# Mutations in a minibinder against a Terasakiella DUF2249 protein

## The starting design

The starting design was a 93-residue minibinder directed at a DUF2249 domain-containing protein from Terasakiella. All structures and binding effects described here were computed, not measured, and may be mistaken.

Target sequence: MTIKANNNYPCDGKIPEGWDLPELKDRVEIKDNCVFADLTGLSAPTPMVGTLKILEQLSTEQHFEGLYPHSPIQLFPHLNENGWSWEVLEKTPKGVTLKIFKESKTA

Starting binder sequence: SEEEEERFLRFFRRMIRINFRYYRKLGVKNGYVLFRDGNNIVAFIDPNSTDAELDAAIKRVAKASGLSVIDVLEKVFDGDPDIFIFVDDDDDQ

Predicted starting complex, target first:
């Protein structure tokens, strides 16, 4: 299986103008229906904006898993606004892994 | 730069309005945000704040704390309680 990230970033969604986020190019991996991104080492707001861009590109069968440098508490209102559910999968000294997905009843 | 600062401010305005909608969905009708430097309350915003008032709040915090506007906004985007805190001023839920 080949894991690729879009050179122009996986999402071209509704984010503030000028956020081109080339730093995500090599951070996104796709396996089966899981899109994963290691968002550690990035300054705010790139982890949040990058997550939102990726989510706009997800197919209905896919879900996202993000590794964040710390709990992305400011992300949750955005997820709720756009109908996303989320679940904390793991907390370690390296960061927090968050699963983001659409529940079938919200479709 | 001024372009970078404006980009950060635009995202802040969007983020804070989404935050207020979110808290309203959770049952908070009279919520507001306090901005602080240490123990000092420096600014307020609420759901009716205009773009100009939102920007002014950030600039006031930056001035009081000695940080750049971008540094303040990075802390806000991280949800740093040392810079700002959401206050639920409702009677009950």
């Amino acid at each position: 299986m080949t894991i690729k990230a879009n050179n122009n970033y996986p999402c071209d969604g509704k984010i503030p103008e000028g956020w081109d986020l080339p730093e995500l190019k090599d951070r996104v991996e796709i396996k089966d229906n899981c899109v994963f991104a290691d968002l550690t080492g990035l300054s705010a707001p790139t982890p949040m904006v990058g997550t939102l861009k990726i989510l706009e590109q997800l197919s209905t069968e896919q879900h996202f898993e993000g590794l964040y440098p710390h709990s992305p508490i400011q992300l949750f209102p955005h997820l709720n606004e756009n109908g996303w559910s989320w679940e904390v999968l793991e907390k370690t000294p390296k960061g927090v892994t968050l699963k983001i997905f659409k529940e079938s009843k919200t479709a | 730069s001024e372009e970078e600062e404006e980009r950060f401010l635009r995202f802040f305005r969007r983020m804070i309005r989404i935050n207020f909608r979110y808290y309203r969905k959770l049952g908070v009708k009279n919520g507001y945000v306090l901005f602080r430097d240490g123990n000092n309350i420096v600014a307020f915003i609420d759901p009716n704040s205009t773009d100009a008032e939102l920007d002014a709040a950030i600039k006031r915090v930056a001035k009081a704390s000695g940080l750049s506007v971008i540094d303040v906004l990075e802390k806000v985007f991280d949800g740093d309680p040392d810079i700002f805190i959401f206050v639920d001023d409702d009677d009950d839920q």

The binder's first helix lay across the target. Its Arg7, Phe8 and Phe11 covered a largely nonpolar patch around target Pro16, Trp19, Pro45, Met48 and Val49. Farther along, its Met15, Ile18, Asn19, Arg21 and Tyr22 met the target helices bearing Gln74, Pro77, His78, Asn80 and Glu81. The binder's third helix contributed Phe77 and Asp78.

Each variant was built on the running best, initially the starting design, and compared with it. Mutations always refer to the binder.

## Phe77Trp

Binder Phe77 rested against target Ala44 and Pro45. Enlarging it to tryptophan was likely a setback and was not kept. The variant could not be placed reliably on the target, perhaps because the indole was too bulky for this loop surface.

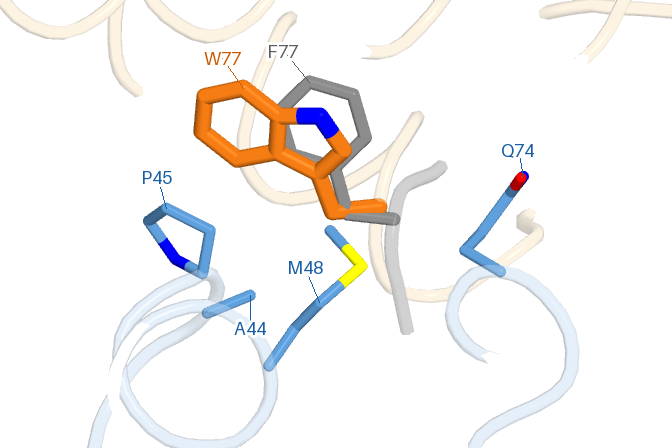
Phe77Trp near target Ala44, Pro45 and Met48, with the old side chain gray, the new one orange and target residues blue, as in all close-ups. Dashes in these pictures mark polar contacts in a single prediction; the text counts only contacts that most of the models share.

## Arg7Met

Binder Arg7 lay against target Gly18 and Trp19. In the Arg7Met variant, predicted recognition of the target was intact, and the running best stood. Methionine kept only the Trp19 contact, suggesting that the positive charge mattered little.

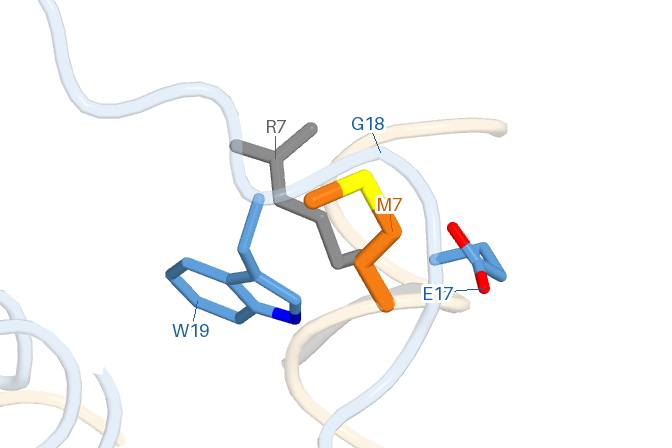
Arg7Met beside target Glu17, Gly18 and Trp19.

## Phe11Leu

Binder Phe11 sat among target Pro16, Pro45, Met48 and Val49. Leucine here improved predicted affinity, and the variant became the running best. Leu11 kept these partners and added target Trp19, while binder Arg14 gained contact with target Pro16. A smaller, branched side chain probably fitted the nonpolar patch better than a flat ring.

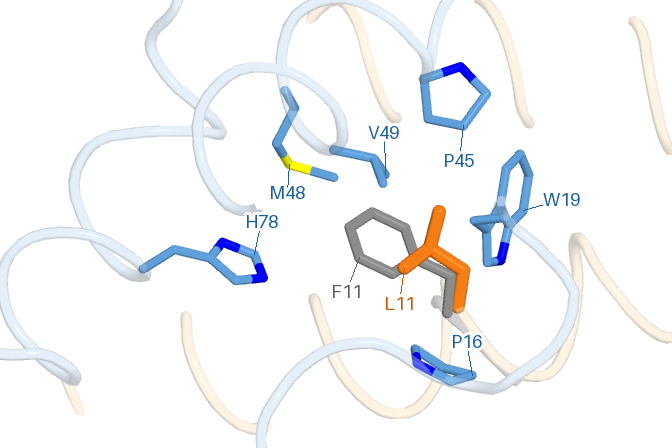
Phe11Leu among target Pro16, Trp19, Pro45, Met48 and Val49.

## Tyr22Leu

Binder Tyr22 leaned on target Pro77 and Asn80. Tyr22Leu made for a much worse binder in the prediction and was discarded. No dependable binding geometry emerged. Leucine lacks both the ring and the hydroxyl, either of which might have served this partly polar surface.

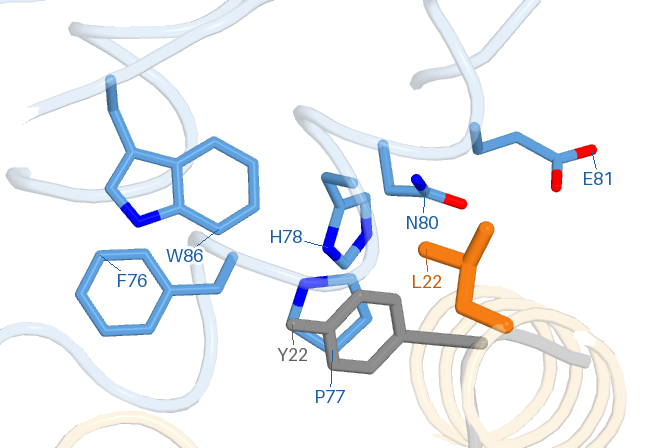
Tyr22Leu, superposed on the earlier design's pose, near target Pro77, Asn80 and Trp86.

## Asp78His

In the running best, binder Asp78 only grazed target Ala44, His70 and Gln74. Asp78His was likely a major setback and was dropped. The binding mode became uncertain. Such light contacts did not explain the loss, although a small, negative side chain may have been preferable near target His70.

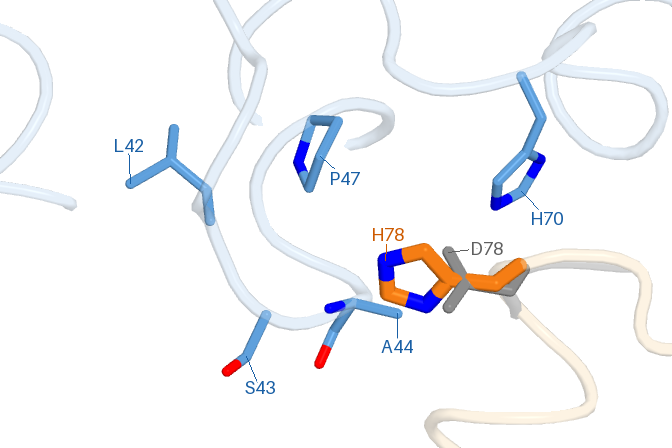
Asp78His, superposed on the earlier design's pose, near target Ser43, Ala44 and His70.

## Ile18Ser

Binder Ile18 nestled against target Pro77, His78 and Glu81. In the Ile18Ser variant, predicted recognition was far poorer, so isoleucine stayed. No reliable complex was obtained, plausibly because small, polar serine could not supply the nonpolar bulk that had covered the two target rings.

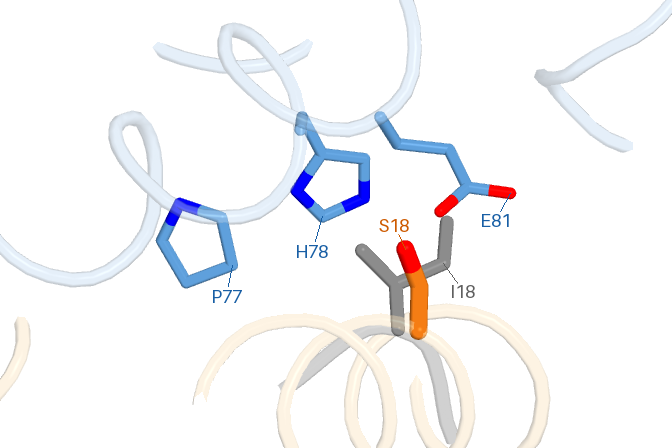
Ile18Ser, superposed on the earlier design's pose, beside target Pro77, His78 and Glu81.

## Tyr22Phe

This mutation removed only the hydroxyl from binder Tyr22, the neighbor of target Pro77 and Asn80. It greatly weakened predicted affinity and was not retained. As with leucine, the binder's placement was uncertain. Both results pointed to a role for the hydroxyl, although the modelled tyrosine showed no hydrogen bond to the target that would account for it.

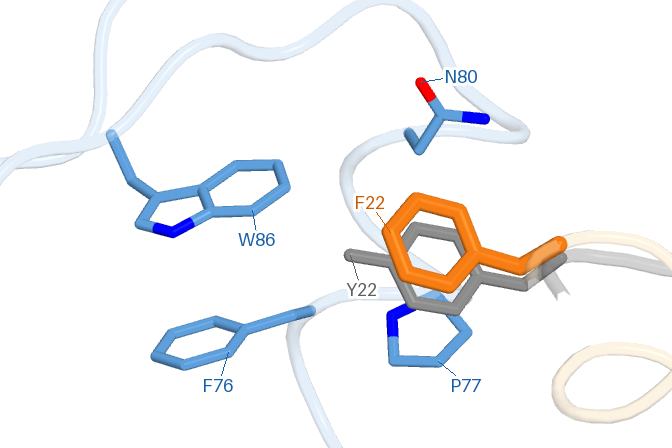
Tyr22Phe near target Phe76, Pro77, Asn80 and Trp86.

## Arg7Leu + Arg10Lys + Ile18Thr

Binder Arg7 touched target Gly18 and Trp19, binder Arg10 touched target Pro16, and binder Ile18 touched target Pro77, His78 and Glu81. The combination made for a worse predicted binder and was set aside. Leu7 and Lys10 preserved their contacts, whereas Thr18 lost target Glu81. Reduced nonpolar bulk at position 18 would agree with the serine result, but that mutation was not isolated.

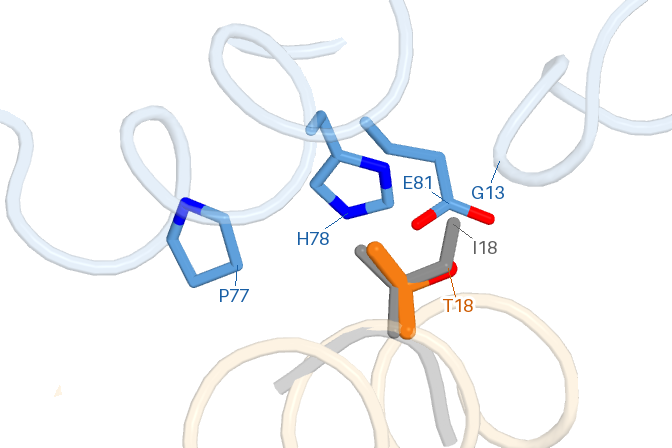
Ile18Thr beside target Pro77, His78 and Glu81.

## Gly79Ala

Binder Gly79, in a loop after the third helix, barely reached target Ile73 and Gln74. Gly79Ala was likely an improvement and joined Leu11 in the running best. Alanine made firm contact with both residues. Its methyl group probably filled a small gap and may also have steadied the loop.

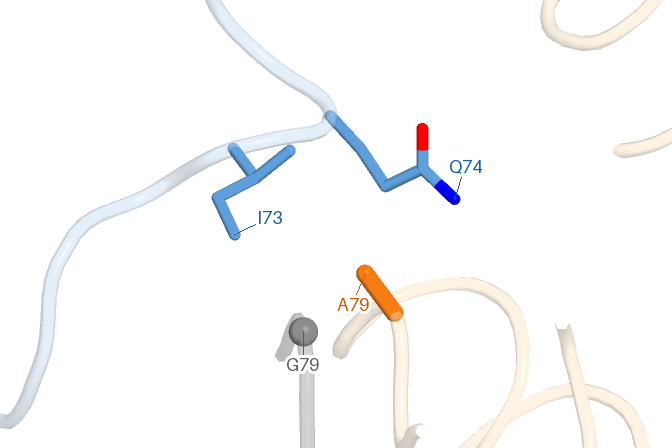
Gly79Ala beside target Ile73 and Gln74.

## Arg14His + Glu74Gln + Val76Ser

Binder Arg14 touched target Pro16 and hydrogen-bonded to the backbone of target Lys14. Binder Glu74 skimmed target Ala44, and the backbone of binder Val76 hydrogen-bonded to target Gln74. In the triple variant, predicted recognition was better, and all three mutations were carried forward.

His14 gave up the hydrogen bond and lay against target Gly13 and Pro16, while Ser76 preserved the backbone bond. Binder Gln74 settled against target Ala44 and hydrogen-bonded to its backbone. Elsewhere, binder Phe77 gained contact with target Ala44, while binder Leu11 and Asn19 lost target Pro16 and Pro77, respectively. Glutamine, unlike glutamate, can donate a hydrogen bond, which offered one explanation, but the credit could not be divided.

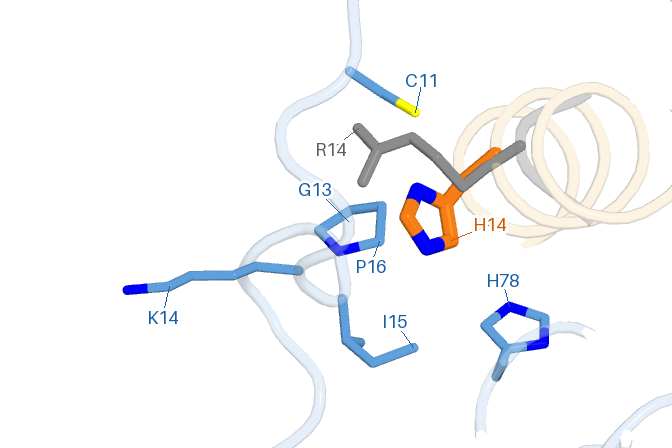
Arg14His near target Gly13, Lys14 and Pro16.

## Phe8Met + Arg21Thr + Phe77Tyr

Binder Phe8 touched target Trp19 and Pro45, binder Arg21 formed a salt bridge with target Glu81, and binder Phe77 covered target Ala44 and Pro45. Together the mutations sharply weakened predicted affinity, and none was kept. Met8 lost Pro45, Thr21 could not form the salt bridge, and binder Arg7 slipped off target Gly18. Tyr77 retained both partners. The missing charge pair was a plausible, though unisolated, cause.

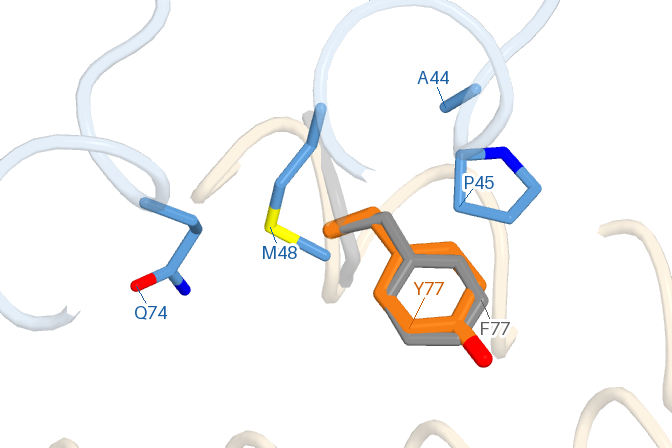
Phe77Tyr near target Ala44, Pro45 and Met48.

## Met15Ser + Tyr22Gln + Lys29Leu

Binder Met15 lay on target Gln74 and His78, and binder Tyr22 on target Pro77 and Asn80. Binder Lys29, in a loop, had no consistent partner. This set made for a far worse predicted binder and was rejected. The complex could not be modelled with confidence. Given the earlier results, losing Tyr22 might have sufficed, so little could be concluded about the other positions.

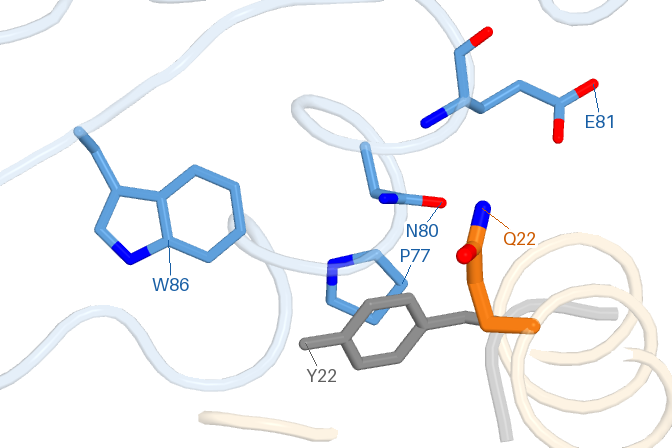
Tyr22Gln, superposed on the earlier design's pose, near target Pro77, Asn80 and Glu81.

## Phe8Met + Leu11Ala + Phe77Trp

Binder Phe8, Leu11 and Phe77 all touched target Pro45, with Leu11 also reaching target Ile15, Trp19, Met48 and Val49. Changing all three was likely a severe setback, and the running best stood. No trustworthy placement was found. Alanine probably left the nonpolar patch underfilled, but Phe77Trp had already been unfavorable alone.

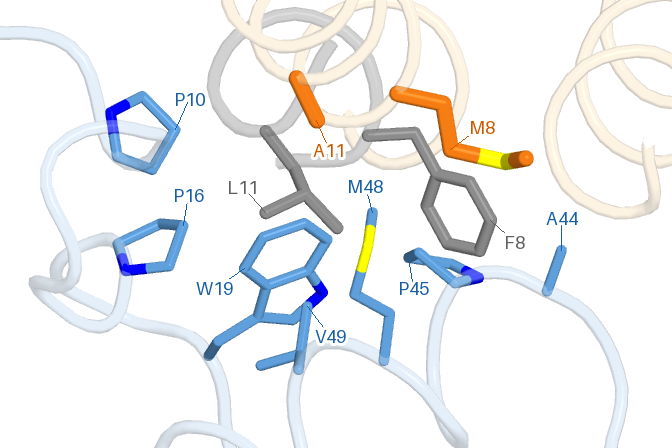
Leu11Ala and Phe8Met near target Trp19, Pro45, Met48 and Val49.

## Phe77Met

Here binder Phe77, still against target Ala44 and Pro45, was given a flexible side chain. Predicted recognition was poorer, and phenylalanine stayed. Met77 kept only Pro45. Binder Arg7 and His14 gained hydrogen bonds to the backbone of target Gly18 and Lys14, respectively, and binder Met15 reached target Met48, but these gains did not compensate. Together with the tryptophan result, this suggested a site suited to the size and shape of a phenyl ring.

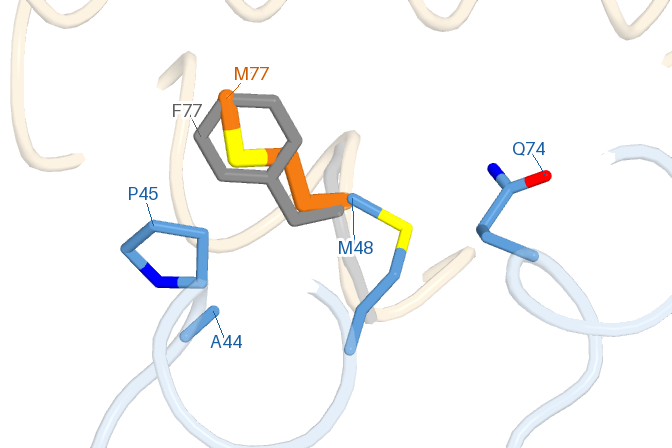
Phe77Met near target Ala44, Pro45 and Met48.

## Phe8His

Binder Phe8 spanned target Trp19 and Pro45. Histidine left predicted affinity about as it was and was not adopted. His8 kept only Trp19, while binder Arg7 exchanged its packing against target Gly18 for a hydrogen bond to that residue's backbone. The Pro45 contact from position 8 thus seemed dispensable.

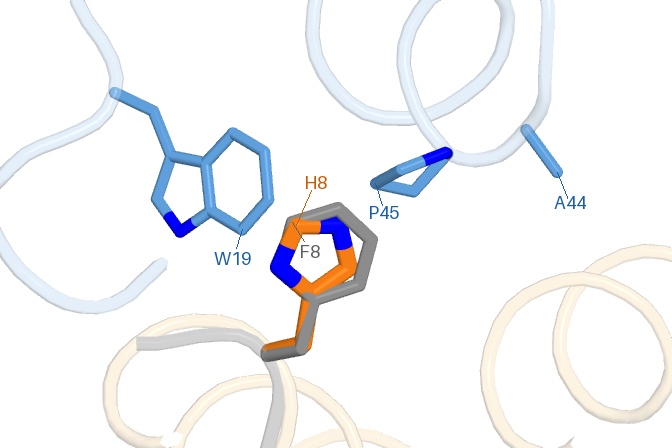
Phe8His beside target Trp19, Ala44 and Pro45.

## Phe8Met + Met15Arg + Lys25Leu

Binder Phe8 touched target Trp19 and Pro45, binder Met15 touched target Gln74 and His78, and binder Lys25 brushed target Asn80 and Glu81. The three mutations made for a much worse predicted binder and were discarded. The binding geometry was left unresolved. Placing a charge at position 15, in the middle of the interface, may have been costly, although the other mutations could have contributed.

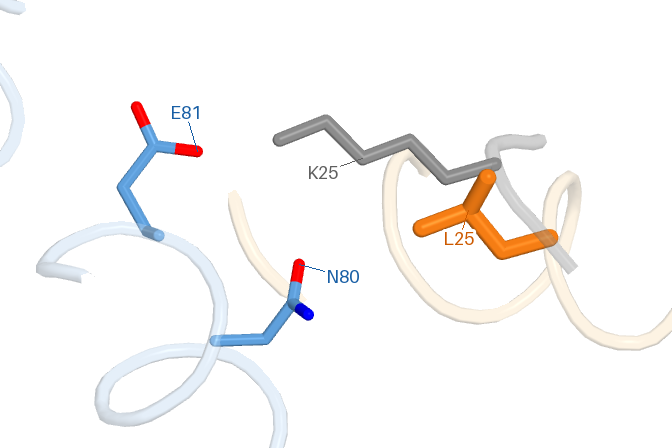
Lys25Leu, superposed on the earlier design's pose, near target Asn80 and Glu81.

## Arg7Gln + Ser76Lys + Ala79Met

Binder Arg7 lay on target Gly18 and Trp19. Binder Ser76 and Ala79 both met target Gln74, the former through a backbone hydrogen bond. The combination was likely a large setback and was not kept.

Gln7 retained Trp19 and hydrogen-bonded to the Gly18 backbone, Met79 added target Ile73, and binder His14 and Asn19 also gained contacts. Lys76, however, lost the backbone bond. The two longer side chains may have crowded target Gln74, a cost that added contacts would not necessarily offset.

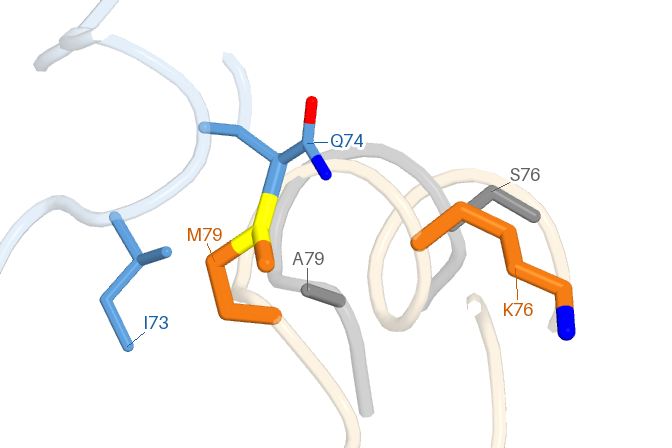
Ala79Met and Ser76Lys beside target Ile73 and Gln74.

## His14Pro + Gln74Glu + Asp92Asn

Binder His14 touched target Gly13 and Pro16, binder Gln74 hydrogen-bonded to the backbone of target Ala44, and binder Asp92 made no lasting contact. In this variant, predicted recognition was far poorer, and the running best was unchanged. No convincing complex emerged. Proline may have disrupted the main binding helix, and glutamate could not donate the hydrogen bond, but their effects were not separated.

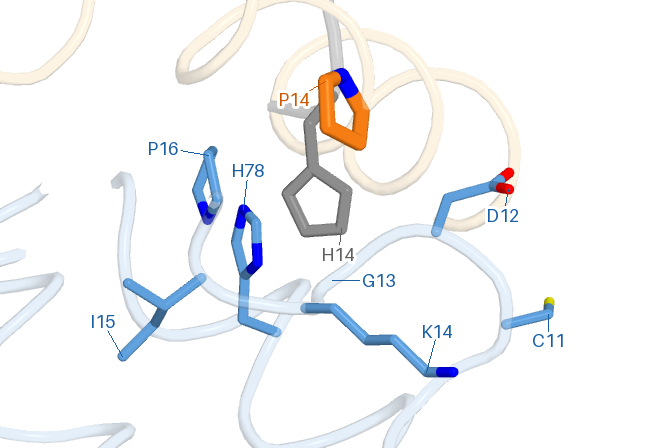
His14Pro, superposed on the earlier design's pose, near target Gly13, Lys14 and Pro16.

## Arg7Gln

Binder Arg7, against target Gly18 and Trp19, was here changed to glutamine alone. Predicted affinity remained about the same, and arginine stayed. Gln7 kept Trp19 and hydrogen-bonded to the Gly18 backbone, while binder His14 gained a bond to the backbone of target Lys14. Position 7 again appeared tolerant, which pointed to Ser76Lys, Ala79Met or both as the source of the earlier triple variant's loss.

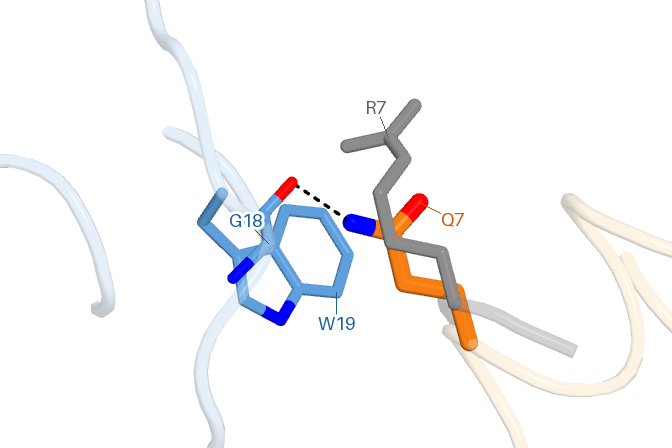
Arg7Gln beside target Gly18 and Trp19.

## The final design

The best design overall carried Phe11Leu + Arg14His + Glu74Gln + Val76Ser + Gly79Ala. It was predicted to bind far better than the starting design, and its interface was modelled with confidence. That interface also included binder Arg17 against target Tyr9 and binder Phe84 against target Gln74.

Final binder sequence: SEEEEERFLRLFRHMIRINFRYYRKLGVKNGYVLFRDGNNIVAFIDPNSTDAELDAAIKRVAKASGLSVIDVLQKSFDADPDIFIFVDDDDDQ

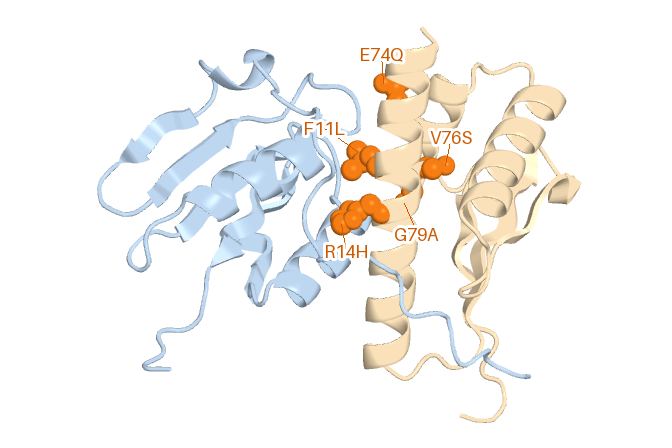
The final complex, with the target pale blue, the binder pale orange and side chains that differ from the start as orange spheres.

## What the predictions favor for this target

The predictions favored nonpolar side chains of well-matched size. At the target's Trp19, Pro45, Met48 and Val49 patch, that meant leucine at binder position 11, with phenylalanine at 77 covering target Ala44 and Pro45. Around target Pro77, they favored isoleucine at binder position 18 and, specifically, tyrosine at 22. Binder Asp78 was preferred to histidine, and alanine was preferred to glycine at 79. Binder positions 7 and 8 tolerated the single substitutions tried, which all preserved contact with target Trp19.

Support for binder His14, Met15, Gln74, Ser76 and the salt bridge from binder Arg21 to target Glu81 came only from combined mutations and modelled contacts. The hydrogen bond from binder Asn19 to target Gln74 persisted but was never tested by mutation.

The predictions argued against shrinking binder Ile18, removing the hydroxyl of Tyr22, or replacing Phe77 with a larger or more flexible residue. More tentatively, they disfavored proline within the first helix, a charge at binder position 15, and long side chains at 76 and 79, beside target Gln74.